# Substitutions in an antibody Fv against a NIPSNAP domain-containing protein

Target, a NIPSNAP domain-containing protein: MVTCVIHYRVDADKLAEFEQYAKLWISLVNKFGGQHQGYFLPSEGDNNLAIAMFTFASLAKYEEYRNASFADEDCQAAFEYAKQTKCIQSYRRSFMRPVFGE

Starting Fv, numbered sequentially along each chain: VH: QVQLVESGGGVVRPGRSLRLSCAASGFTFSSYFFNWVRQAPGKGLEWVAYIAHNGVLKYYRDSVKGRFTISRDDSKNTLYLQMNSLRTEDTAVYYCARMFSLSIDKSGELVASTVWGLGTTVTVSS VL: DIVMTQSPLSLSVTPGEPASISCRSSQSLLKRPGNNLLDWYLQKPGHSPQLLIYLASYRNSGVPDRFSGSGSGTEYTLKISRVEAEDVGVYYCMQALELPRTFGQGTKLEIK

Backbone model:
């Protein structure tokens, strides 16, 4: 299993827009065989930091998801929303081995 | 038995309004994103509008912005298109649709799903 | 807006013979390597459109294997290896790269 961890730099004046973007992606990742573990938005501290985490069975399955998402009409709508609102300033992805409790 | 059924079409003069409805059945409407697509008589297909499942994200073709409003009422499983200031060039059959939604099934295969209504006719003429 | 141009606009085909429809886009539809965002629809007489091919070459579920799609970048082709009476209708290509979605003019296929 591999977990994609995304660190976003978000526009602090557009957190409401980013929250709408985040809500879309929970179901969108899951329909492509992912297991979304949530978005984490600023509460206290860094107003520009948001984090998302989701897990796939392998890097190969993550790659299948990414390629399909660029073709899917619903994922494209979410990408267009981010582009129009400019709520995301930058991001970076890390691919990590998850450890879960029992 | 996923089904979409449009209604509310008719004949109106330019400058008037119509409200189209799209009734959905056989699936969880509140989880789904929808389009309106139109086809003028003897012409090709033209995308009109899109709405996300949260009802907030909306997109329109330029020629209808400011005149048309896409909306949804999840309690009635119904998608709407409010068409104001109608023009003769808006004459068309109007479809509600999921056009090319993709997913990965339980076997790990990429699949497409698509659902179109039967269409409702709007005629704008003097 | 991306302009989609189909040719021919009309085909008359003898049953059992092959048919080929071309679609050209005003800009590349290649988003990622191997990811050509071009769909094909068939609208049978009196019916709403139905998806035939997505990602230029993937057949939608239930579409007979006599239909195949190919192409990359700005040029795409839909082929029917042996035309049947049920294939009559208007075929549209659509770019699935950006909003607004745009369609080709349509190609009417008839049986000779």
């Amino acid at each position: 299993m591999v977990t994609c961890v995304i660190h976003y730099r978000v526009d602090a004046d557009k957190l409401a827009e980013f929250e709408q973007y985040a809500k879309l992606w929970i179901s969108l990742v899951n329909k492509f065989g992912g297991q979304h573990q949530g978005y984490f938005l600023p509460s206290e501290g860094d107003n520009n930091l948001a984090i998302a985490m989701f897990t796939f069975a392998s890097l190969a399955k993550y790659e299948e998801y990414r390629n399909a998402s660029f073709a899917d009409e619903d994922c494209q709508a979410a990408f267009e929303y981010a582009k129009q609102t400019k709520c995301i300033q930058s991001y970076r992805r890390s691919f990590m081995r998850p450890v879960f409790g029992e | 038995q996923v089904q979409l059924v449009e209604s509310g079409g008719g004949v109106v003069r330019p400058g008037r309004s119509l409200r189209l409805s799209c009734a959905a059945s056989g699936f969880t409407f509140s989880s789904y994103f929808f389009n309106w697509v139109r086809q003028a008589p003897g012409k090709g297909l033209e995308w009109v509008a899109y709405i996300a499942h949260n009802g907030v994200l909306k997109y329109y073709r330029d020629s209808v912005k400011g005149r048309f409003t896409i909306s949804r009422d999840d309690s009635k499983n119904t998608l709407y298109l409010q068409m104001n200031s109608l023009r003769t060039e808006d004459t068309a059959v109007y479809y509600c649709a999921r056009m090319f939604s993709l997913s990965i099934d339980k076997s790990g295969e990429l699949v497409a799903s698509t659902v179109w209504g039967l269409g409702t006719t709007v005629t704008v003429s003097s | 807006d991306i302009v989609m141009t189909q040719s021919p606009l009309s085909l008359s085909v003898t049953p059992g013979e092959p048919a080929s429809i071309s679609c050209r886009s005003s800009q590349s539809l290649l988003k990622r390597p191997g990811n050509n965002l071009l769909d094909w629809y068939l609208q049978k007489p009196g019916h709403s459109p139905q998806l035939l091919i997505y990602l230029a070459s993937y057949r939608n579920s239930g579409v007979p294997d006599r239909f195949s799609g190919s192409g990359s970048g700005t040029e795409y082709t839909l082929k029917i290896s042996r035309v049947e009476a049920e294939d009559v209708g208007v075929y549209y290509c659509m770019q699935a790269l950006e909003l607004p979605r745009t369609f080709g003019q349509g190609t009417k296929l008839e049986i000779k």

All structures and binding outcomes described here were computed, not measured.

## Step 1: heavy-chain p.Asn54Asp, p.Ser103Pro and p.Ile104Val

These substitutions were predicted to reduce binding and were not kept. Each new residue preserved its predecessor's contacts, but neighboring heavy-chain Leu102 lost its backbone hydrogen bond to target Lys31 and its packing against target Phe32 and Ala71. The cost may therefore have been indirect, through a shift in CDR-H3.

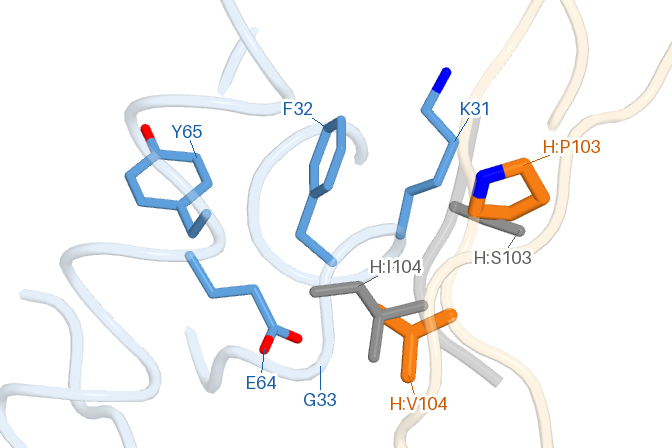
Heavy-chain p.Ile104Val and p.Ser103Pro (old side chains gray, new orange) near target Lys31, Phe32 and Gly33 (blue). These views use one predicted model apiece and draw its polar contacts as dashes; the text follows the consensus of the predictions, so the two can differ.

## Step 2: heavy-chain p.Tyr50Asn, p.Asn54Thr and p.Leu110Gly

Relative to the working design, this set was predicted to be highly detrimental and was discarded. Heavy-chain Tyr50 had hydrogen-bonded to target Asp74 and rested against target Ala77, a reach asparagine probably could not match. Heavy-chain Asn54 had bonded to target Gln20, while heavy-chain Leu110 was peripheral. The variant could not be placed reliably, leaving the cause uncertain.

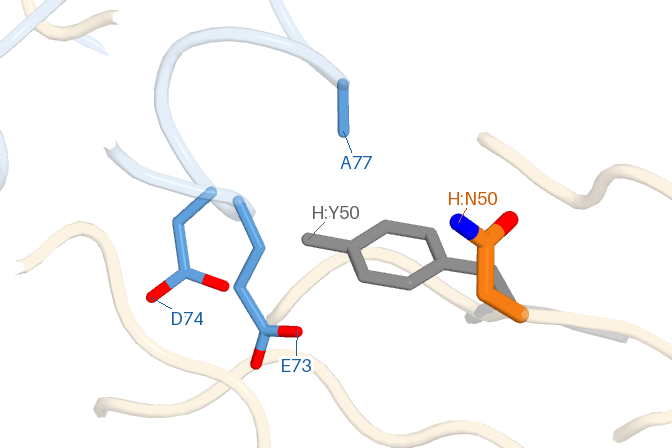
Heavy-chain p.Tyr50Asn, overlaid on the earlier pose, with target Glu73, Asp74 and Ala77.

## Step 3: heavy-chain p.Phe100Tyr and p.Gly108Tyr; light-chain p.Leu99His

These changes were expected to lower affinity sharply and were rejected. Heavy-chain Phe100 had engaged target Glu73 through packing and a backbone hydrogen bond. Heavy-chain Gly108 had grazed target Lys61 and Glu64, and light-chain Leu99 had no stable partner. Added bulk may have hindered CDR-H3, but no dependable complex emerged to show this.

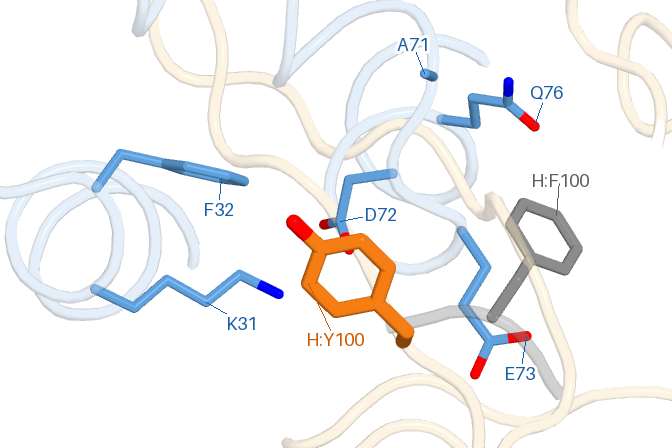
Heavy-chain p.Phe100Tyr, overlaid on the earlier pose, with target Ala71, Asp72 and Glu73.

## Step 4: heavy-chain p.Leu57Ile and p.Leu102Tyr; light-chain p.Asn35Gln

Applied to the working design, this combination was modelled as roughly binding-neutral and was not adopted. Heavy-chain Ile57 and light-chain Gln35 reproduced the earlier contacts. Heavy-chain Tyr102 still engaged target Phe32 and Asp72, but traded target Ala71 for Ala68 and lost the backbone bond to target Lys31. The site apparently accommodated a ring without clear benefit.

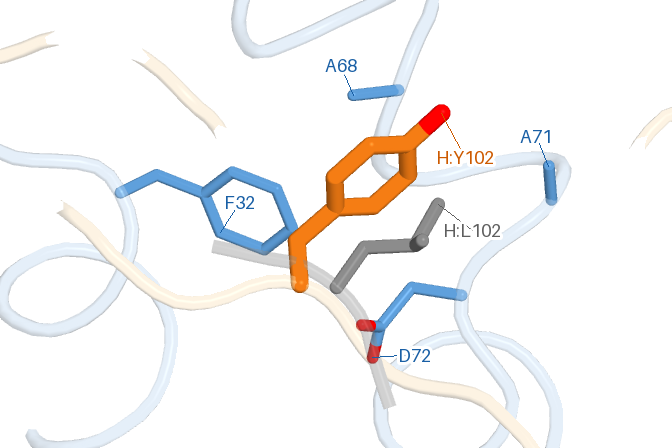
Heavy-chain p.Leu102Tyr with target Phe32, Ala68, Ala71 and Asp72.

## Step 5: heavy-chain p.Phe33Gly and p.His53Phe; light-chain p.Leu99Phe

The predicted effect of these substitutions was to strengthen binding, and all three entered the working design. Heavy-chain Phe33 had lain against target Leu24 and Asp74, whereas glycine hydrogen-bonded to that aspartate through its backbone. At heavy-chain position 53, phenylalanine extended the packing from target Leu24 to Ser27, Leu28 and Asp74, plausibly suiting these helical leucines better than polar histidine.

Light-chain Phe99 reached target Gln76, Ala77 and Glu80, where leucine had made no lasting contact. The three contributions were not separated.

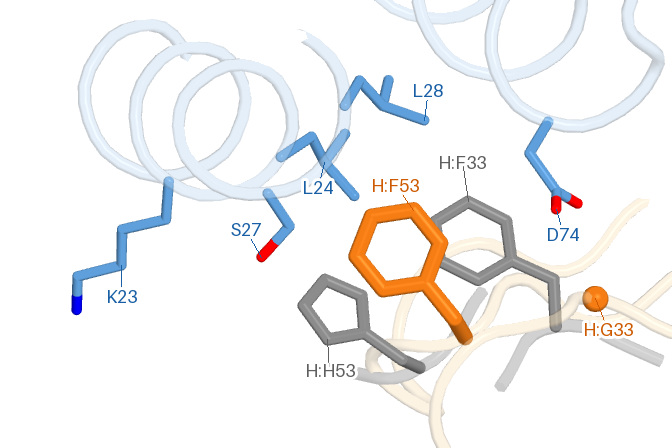
Heavy-chain p.His53Phe and p.Phe33Gly with target Leu24, Ser27, Leu28 and Asp74.

## Step 6: heavy-chain p.Tyr59His; light-chain p.Phe99Leu

This pair appeared to hurt predicted binding and was dropped. Heavy-chain Tyr59 had hydrogen-bonded to the backbone of target Ala77 and Tyr81 and lain along target Ala77, Glu80 and Gln84, whereas histidine merely brushed Glu80. Light-chain Leu99 gave up the phenylalanine's packing. Both smaller residues seemed to fall short of the same helix.

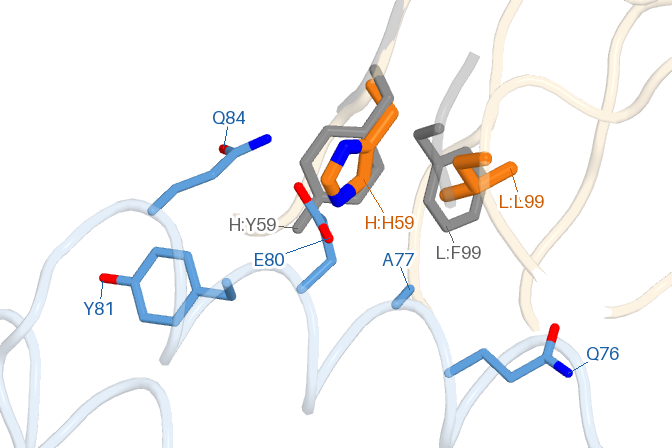
Heavy-chain p.Tyr59His and light-chain p.Phe99Leu with target Gln76, Ala77, Glu80 and Tyr81.

## Step 7: heavy-chain p.Gly33Ala and p.Arg98Lys

The prediction for these two substitutions was greatly reduced binding, so neither was kept. Heavy-chain Ala33 lost the backbone bond to target Asp74, and heavy-chain Lys98 lost arginine's marginal contact with target Glu73. The backbone bond from heavy-chain Met99 to that glutamate also disappeared. Even a methyl group may have obstructed close approach to the acidic pair, although alanine was not tested alone.

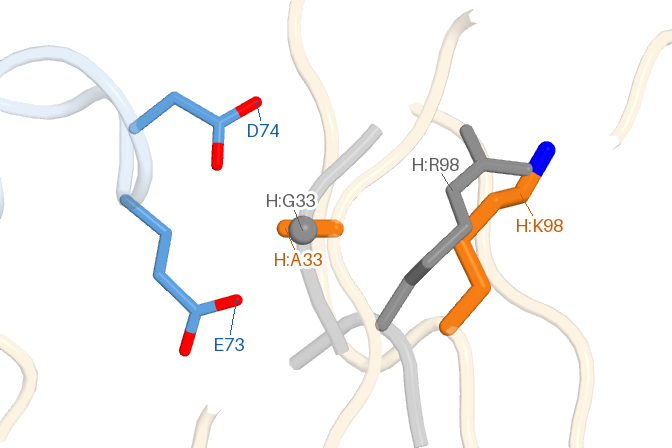
Heavy-chain p.Gly33Ala and p.Arg98Lys with target Glu73 and Asp74.

## Step 8: heavy-chain p.Phe100Pro and p.Gly108Asp; light-chain p.Leu37Phe

Compared with the working design, this set was computed to be strongly detrimental and was rejected. Heavy-chain Pro100 lost the backbone bonding to target Glu73, consistent with proline's lack of an amide hydrogen, and heavy-chain Met99 and Leu102 also lost backbone bonds. A new salt bridge from heavy-chain Asp108 to target Lys61 and packing of light-chain Phe37 against target Phe70 and Ala71 did not compensate.

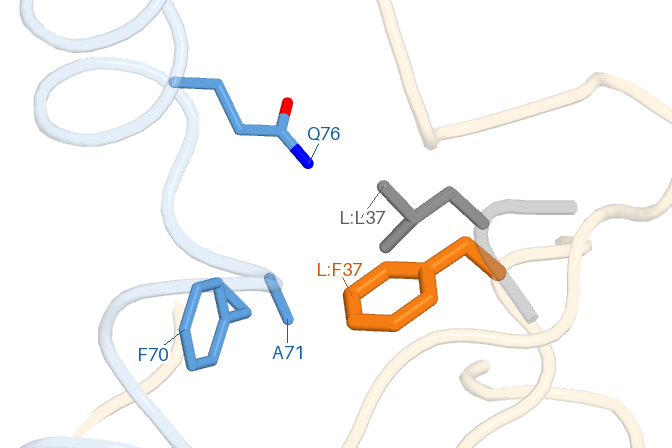
Light-chain p.Leu37Phe with target Phe70, Ala71 and Gln76.

## Step 9: heavy-chain p.Met99Arg and p.Phe100Asn

These substitutions were expected to leave affinity about intact and were not carried forward. Heavy-chain Arg99 added a salt bridge to target Glu73 and a hydrogen bond to target Gln76. Heavy-chain Asn100 replaced packing against target Ala71 with a bond to its backbone. Both retained main-chain bonds to target Glu73, which may have mattered more than the added polar contacts.

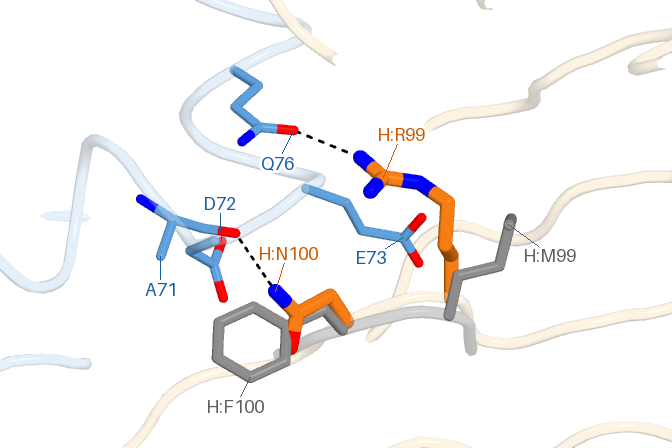
Heavy-chain p.Phe100Asn and p.Met99Arg with target Ala71, Glu73 and Gln76.

## Step 10: heavy-chain p.Asn54Asp, p.Val56Gly and p.Ile104Leu

Introduced into the working design, these changes favored predicted binding and were retained. Heavy-chain Asp54 exchanged packing against target Leu24 for a hydrogen bond to target Gln20, which heavy-chain Gly56 now scarcely reached. Heavy-chain Leu104 stayed against target Phe32, and heavy-chain Leu57 gained contact with target Ala77. The same aspartate had accompanied a predicted loss in step 1, so it could not be credited alone.

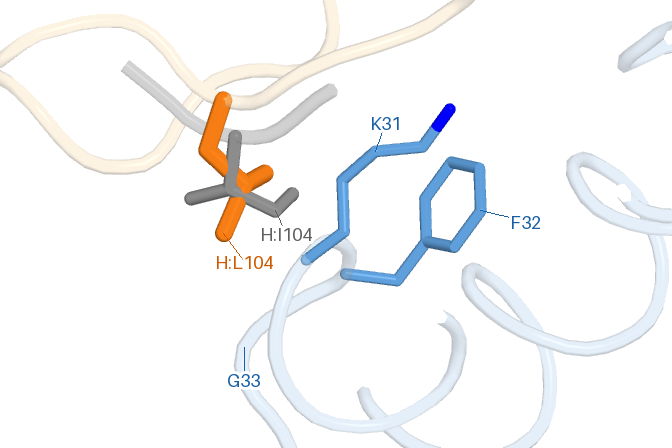
Heavy-chain p.Ile104Leu with target Lys31, Phe32 and Gly33.

## Step 11: heavy-chain p.Gly33Asp, p.Tyr59Phe and p.Leu102Ile

The modelled effect of this trio was to weaken binding severely, and it was discarded. Heavy-chain Asp33 replaced glycine's backbone bond with a probably repulsive carboxylate beside target Glu73 and Asp74. Heavy-chain Phe59 still lay along the helix but, lacking a hydroxyl, lost the bonds to the backbone of target Ala77 and Tyr81. Heavy-chain Ile102 preserved leucine's contacts, making it a less likely cause.

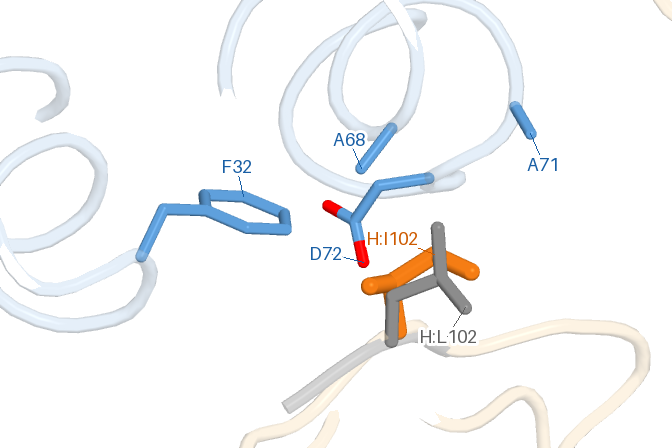
Heavy-chain p.Leu102Ile with target Phe32, Ala68 and Asp72.

## Step 12: heavy-chain p.Tyr59Val and p.Met99Gly; light-chain p.Lys31His

This set appeared to hurt computed binding greatly and was not kept. Heavy-chain Val59 lost all of tyrosine's hydrogen bonding and packing, again suggesting a need for reach and a hydroxyl. Heavy-chain Gly99 retained the backbone bond to target Glu73, while light-chain His31 kept contact with target Phe70 and added target Phe79.

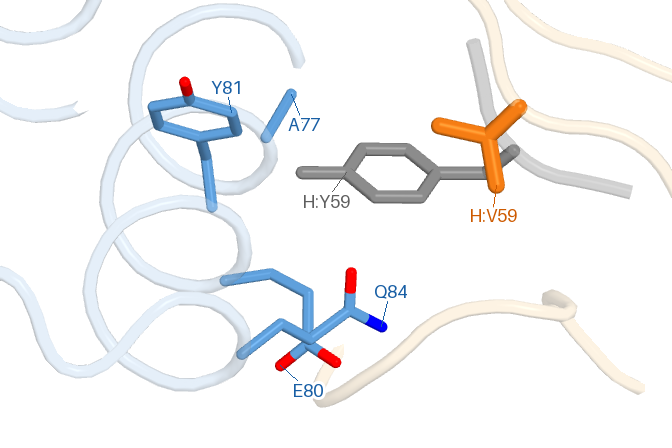
Heavy-chain p.Tyr59Val with target Ala77, Glu80, Tyr81 and Gln84.

## Step 13: heavy-chain p.Leu57Val; light-chain p.Arg32Ala

These substitutions were expected to raise affinity, and both joined the working design. Light-chain Ala32 still touched target Phe70 but removed a positive charge near target Arg66, possibly relieving repulsion. Heavy-chain Val57 kept contact with target Gln20 and Tyr81 while releasing Leu24 and Ala77, and nearby heavy-chain Tyr59 gained packing against target Gln84.

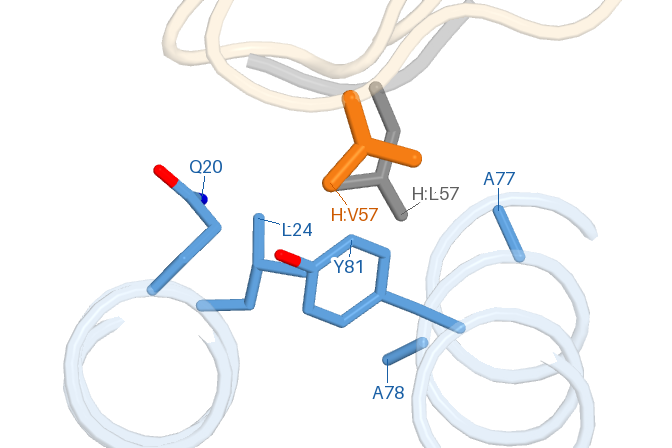
Heavy-chain p.Leu57Val with target Gln20, Leu24, Ala77 and Tyr81.

## Step 14: heavy-chain p.Tyr50Asp; light-chain p.Lys31His and p.Leu37His

Applied to the working design, this combination strongly disfavored predicted binding and was rejected. Light-chain Lys31 had rested against target Phe70 and Phe79, and light-chain Leu37 was marginal. Replacing heavy-chain Tyr50 removed a hydrogen-bond donor for target Asp74 and may have brought like charges together. No trustworthy binding geometry was obtained to check this.

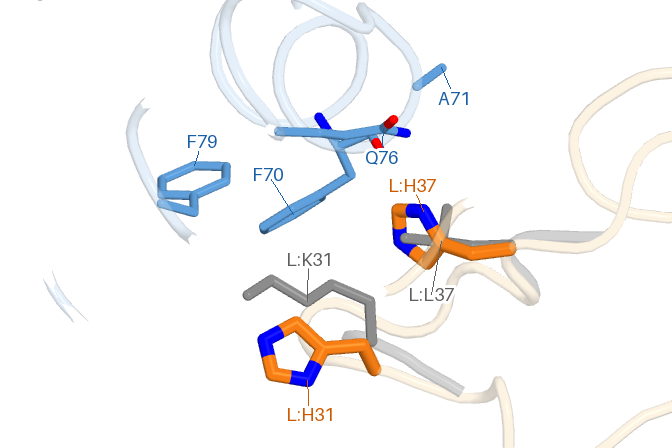
Light-chain p.Lys31His and p.Leu37His, overlaid on the earlier pose, with target Phe70, Gln76 and Phe79.

## Step 15: heavy-chain p.Met99Phe; light-chain p.Phe99Leu

The computed effect of this pair was to weaken binding, so the working design stood. Heavy-chain Phe99 kept the backbone bond to target Glu73 and added packing there, and light-chain Leu99 still met target Ala77 and Glu80. These contacts did not explain the decline, although heavy-chain Tyr59 lost its hold on target Ala77.

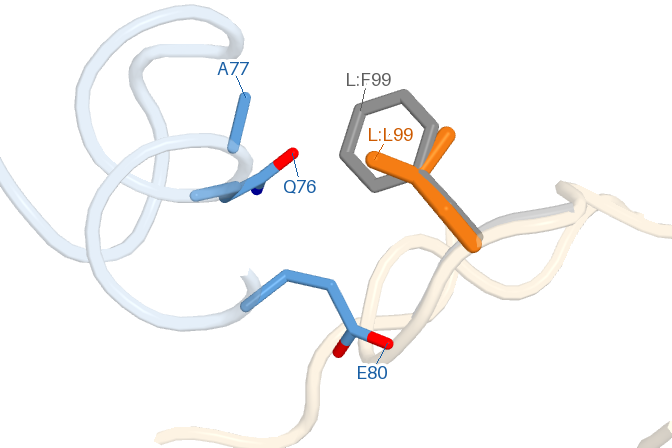
Light-chain p.Phe99Leu with target Gln76, Ala77 and Glu80.

## Step 16: heavy-chain p.Met99Leu; light-chain p.Asn35Leu

These changes seemed binding-neutral in the prediction and were not adopted. Heavy-chain Leu99 maintained the backbone bond to target Glu73, and light-chain Leu35 lay against target Phe70 as asparagine had. Neither contact appeared to require the original side chain.

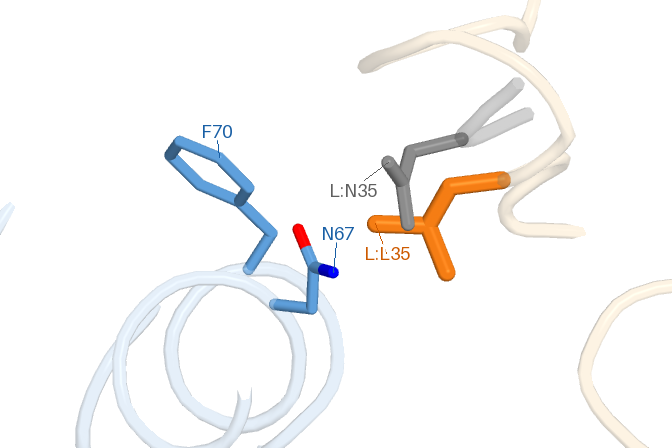
Light-chain p.Asn35Leu with target Asn67 and Phe70.

## Step 17: heavy-chain p.Phe53Asn; light-chain p.Ala32Trp

This pair was predicted to reduce binding and was dropped. Heavy-chain Asn53 offered a hydrogen bond to target Ser27 in place of packing across target Leu24, Ser27, Leu28 and Asp74, probably a poor exchange on a partly hydrophobic surface. Light-chain Trp32, despite its size, found no partner beyond target Phe70.

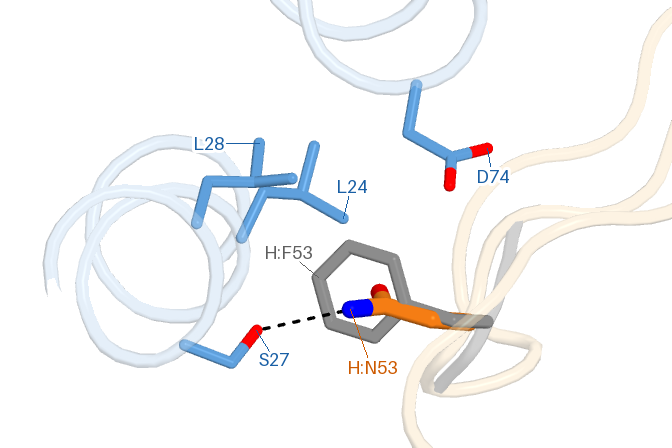
Heavy-chain p.Phe53Asn with target Leu24, Ser27, Leu28 and Asp74.

## Final design and predicted preferences

The best design combined the substitutions of steps 5, 10 and 13 and was predicted to bind far better than the starting Fv, with a confidently modelled interface.

Final Fv: VH: QVQLVESGGGVVRPGRSLRLSCAASGFTFSSYGFNWVRQAPGKGLEWVAYIAFDGGVKYYRDSVKGRFTISRDDSKNTLYLQMNSLRTEDTAVYYCARMFSLSLDKSGELVASTVWGLGTTVTVSS VL: DIVMTQSPLSLSVTPGEPASISCRSSQSLLKAPGNNLLDWYLQKPGHSPQLLIYLASYRNSGVPDRFSGSGSGTEYTLKISRVEAEDVGVYYCMQALEFPRTFGQGTKLEIK

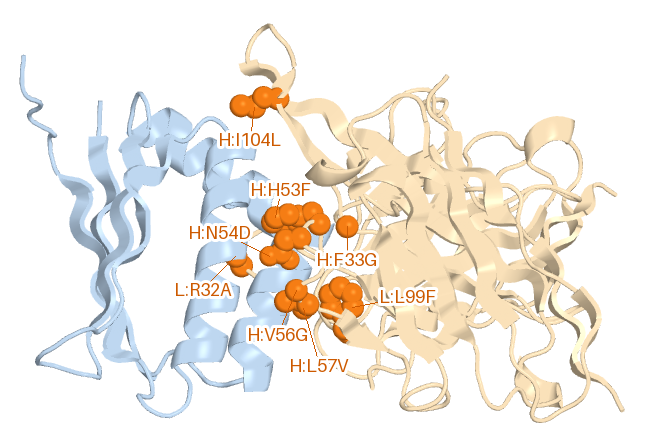
The final complex, with the target pale blue, the binder pale orange and side chains differing from the start as orange spheres.

Because substitutions were made in groups, preferences at single positions remained inferences. The predictions favored hydrogen bonding to target Glu73 and Asp74, through heavy-chain Asn35 and Tyr50 and the backbone of heavy-chain Gly33, Met99 and Phe100. Around this center they favored aromatic residues: heavy-chain Phe53 against target Leu24 and Leu28, and heavy-chain Tyr59 and light-chain Phe99 along the helix bearing target Ala77 and Glu80. Hydrophobic heavy-chain Leu102, Leu104 and Leu110 covered target Phe32. Compact residues suited the edges, with heavy-chain Asp54, Gly56 and Val57 near target Gln20 and light-chain Ala32 against target Phe70.

The predictions disfavored designs with acidic residues at heavy-chain positions 33 or 50, alanine at 33, proline at 100 or 103, asparagine at 50 or 53, or any tested replacement of heavy-chain Tyr59, as well as those returning light-chain position 99 to leucine. Overall, they favored preserving backbone hydrogen bonds and aromatic packing over adding salt bridges.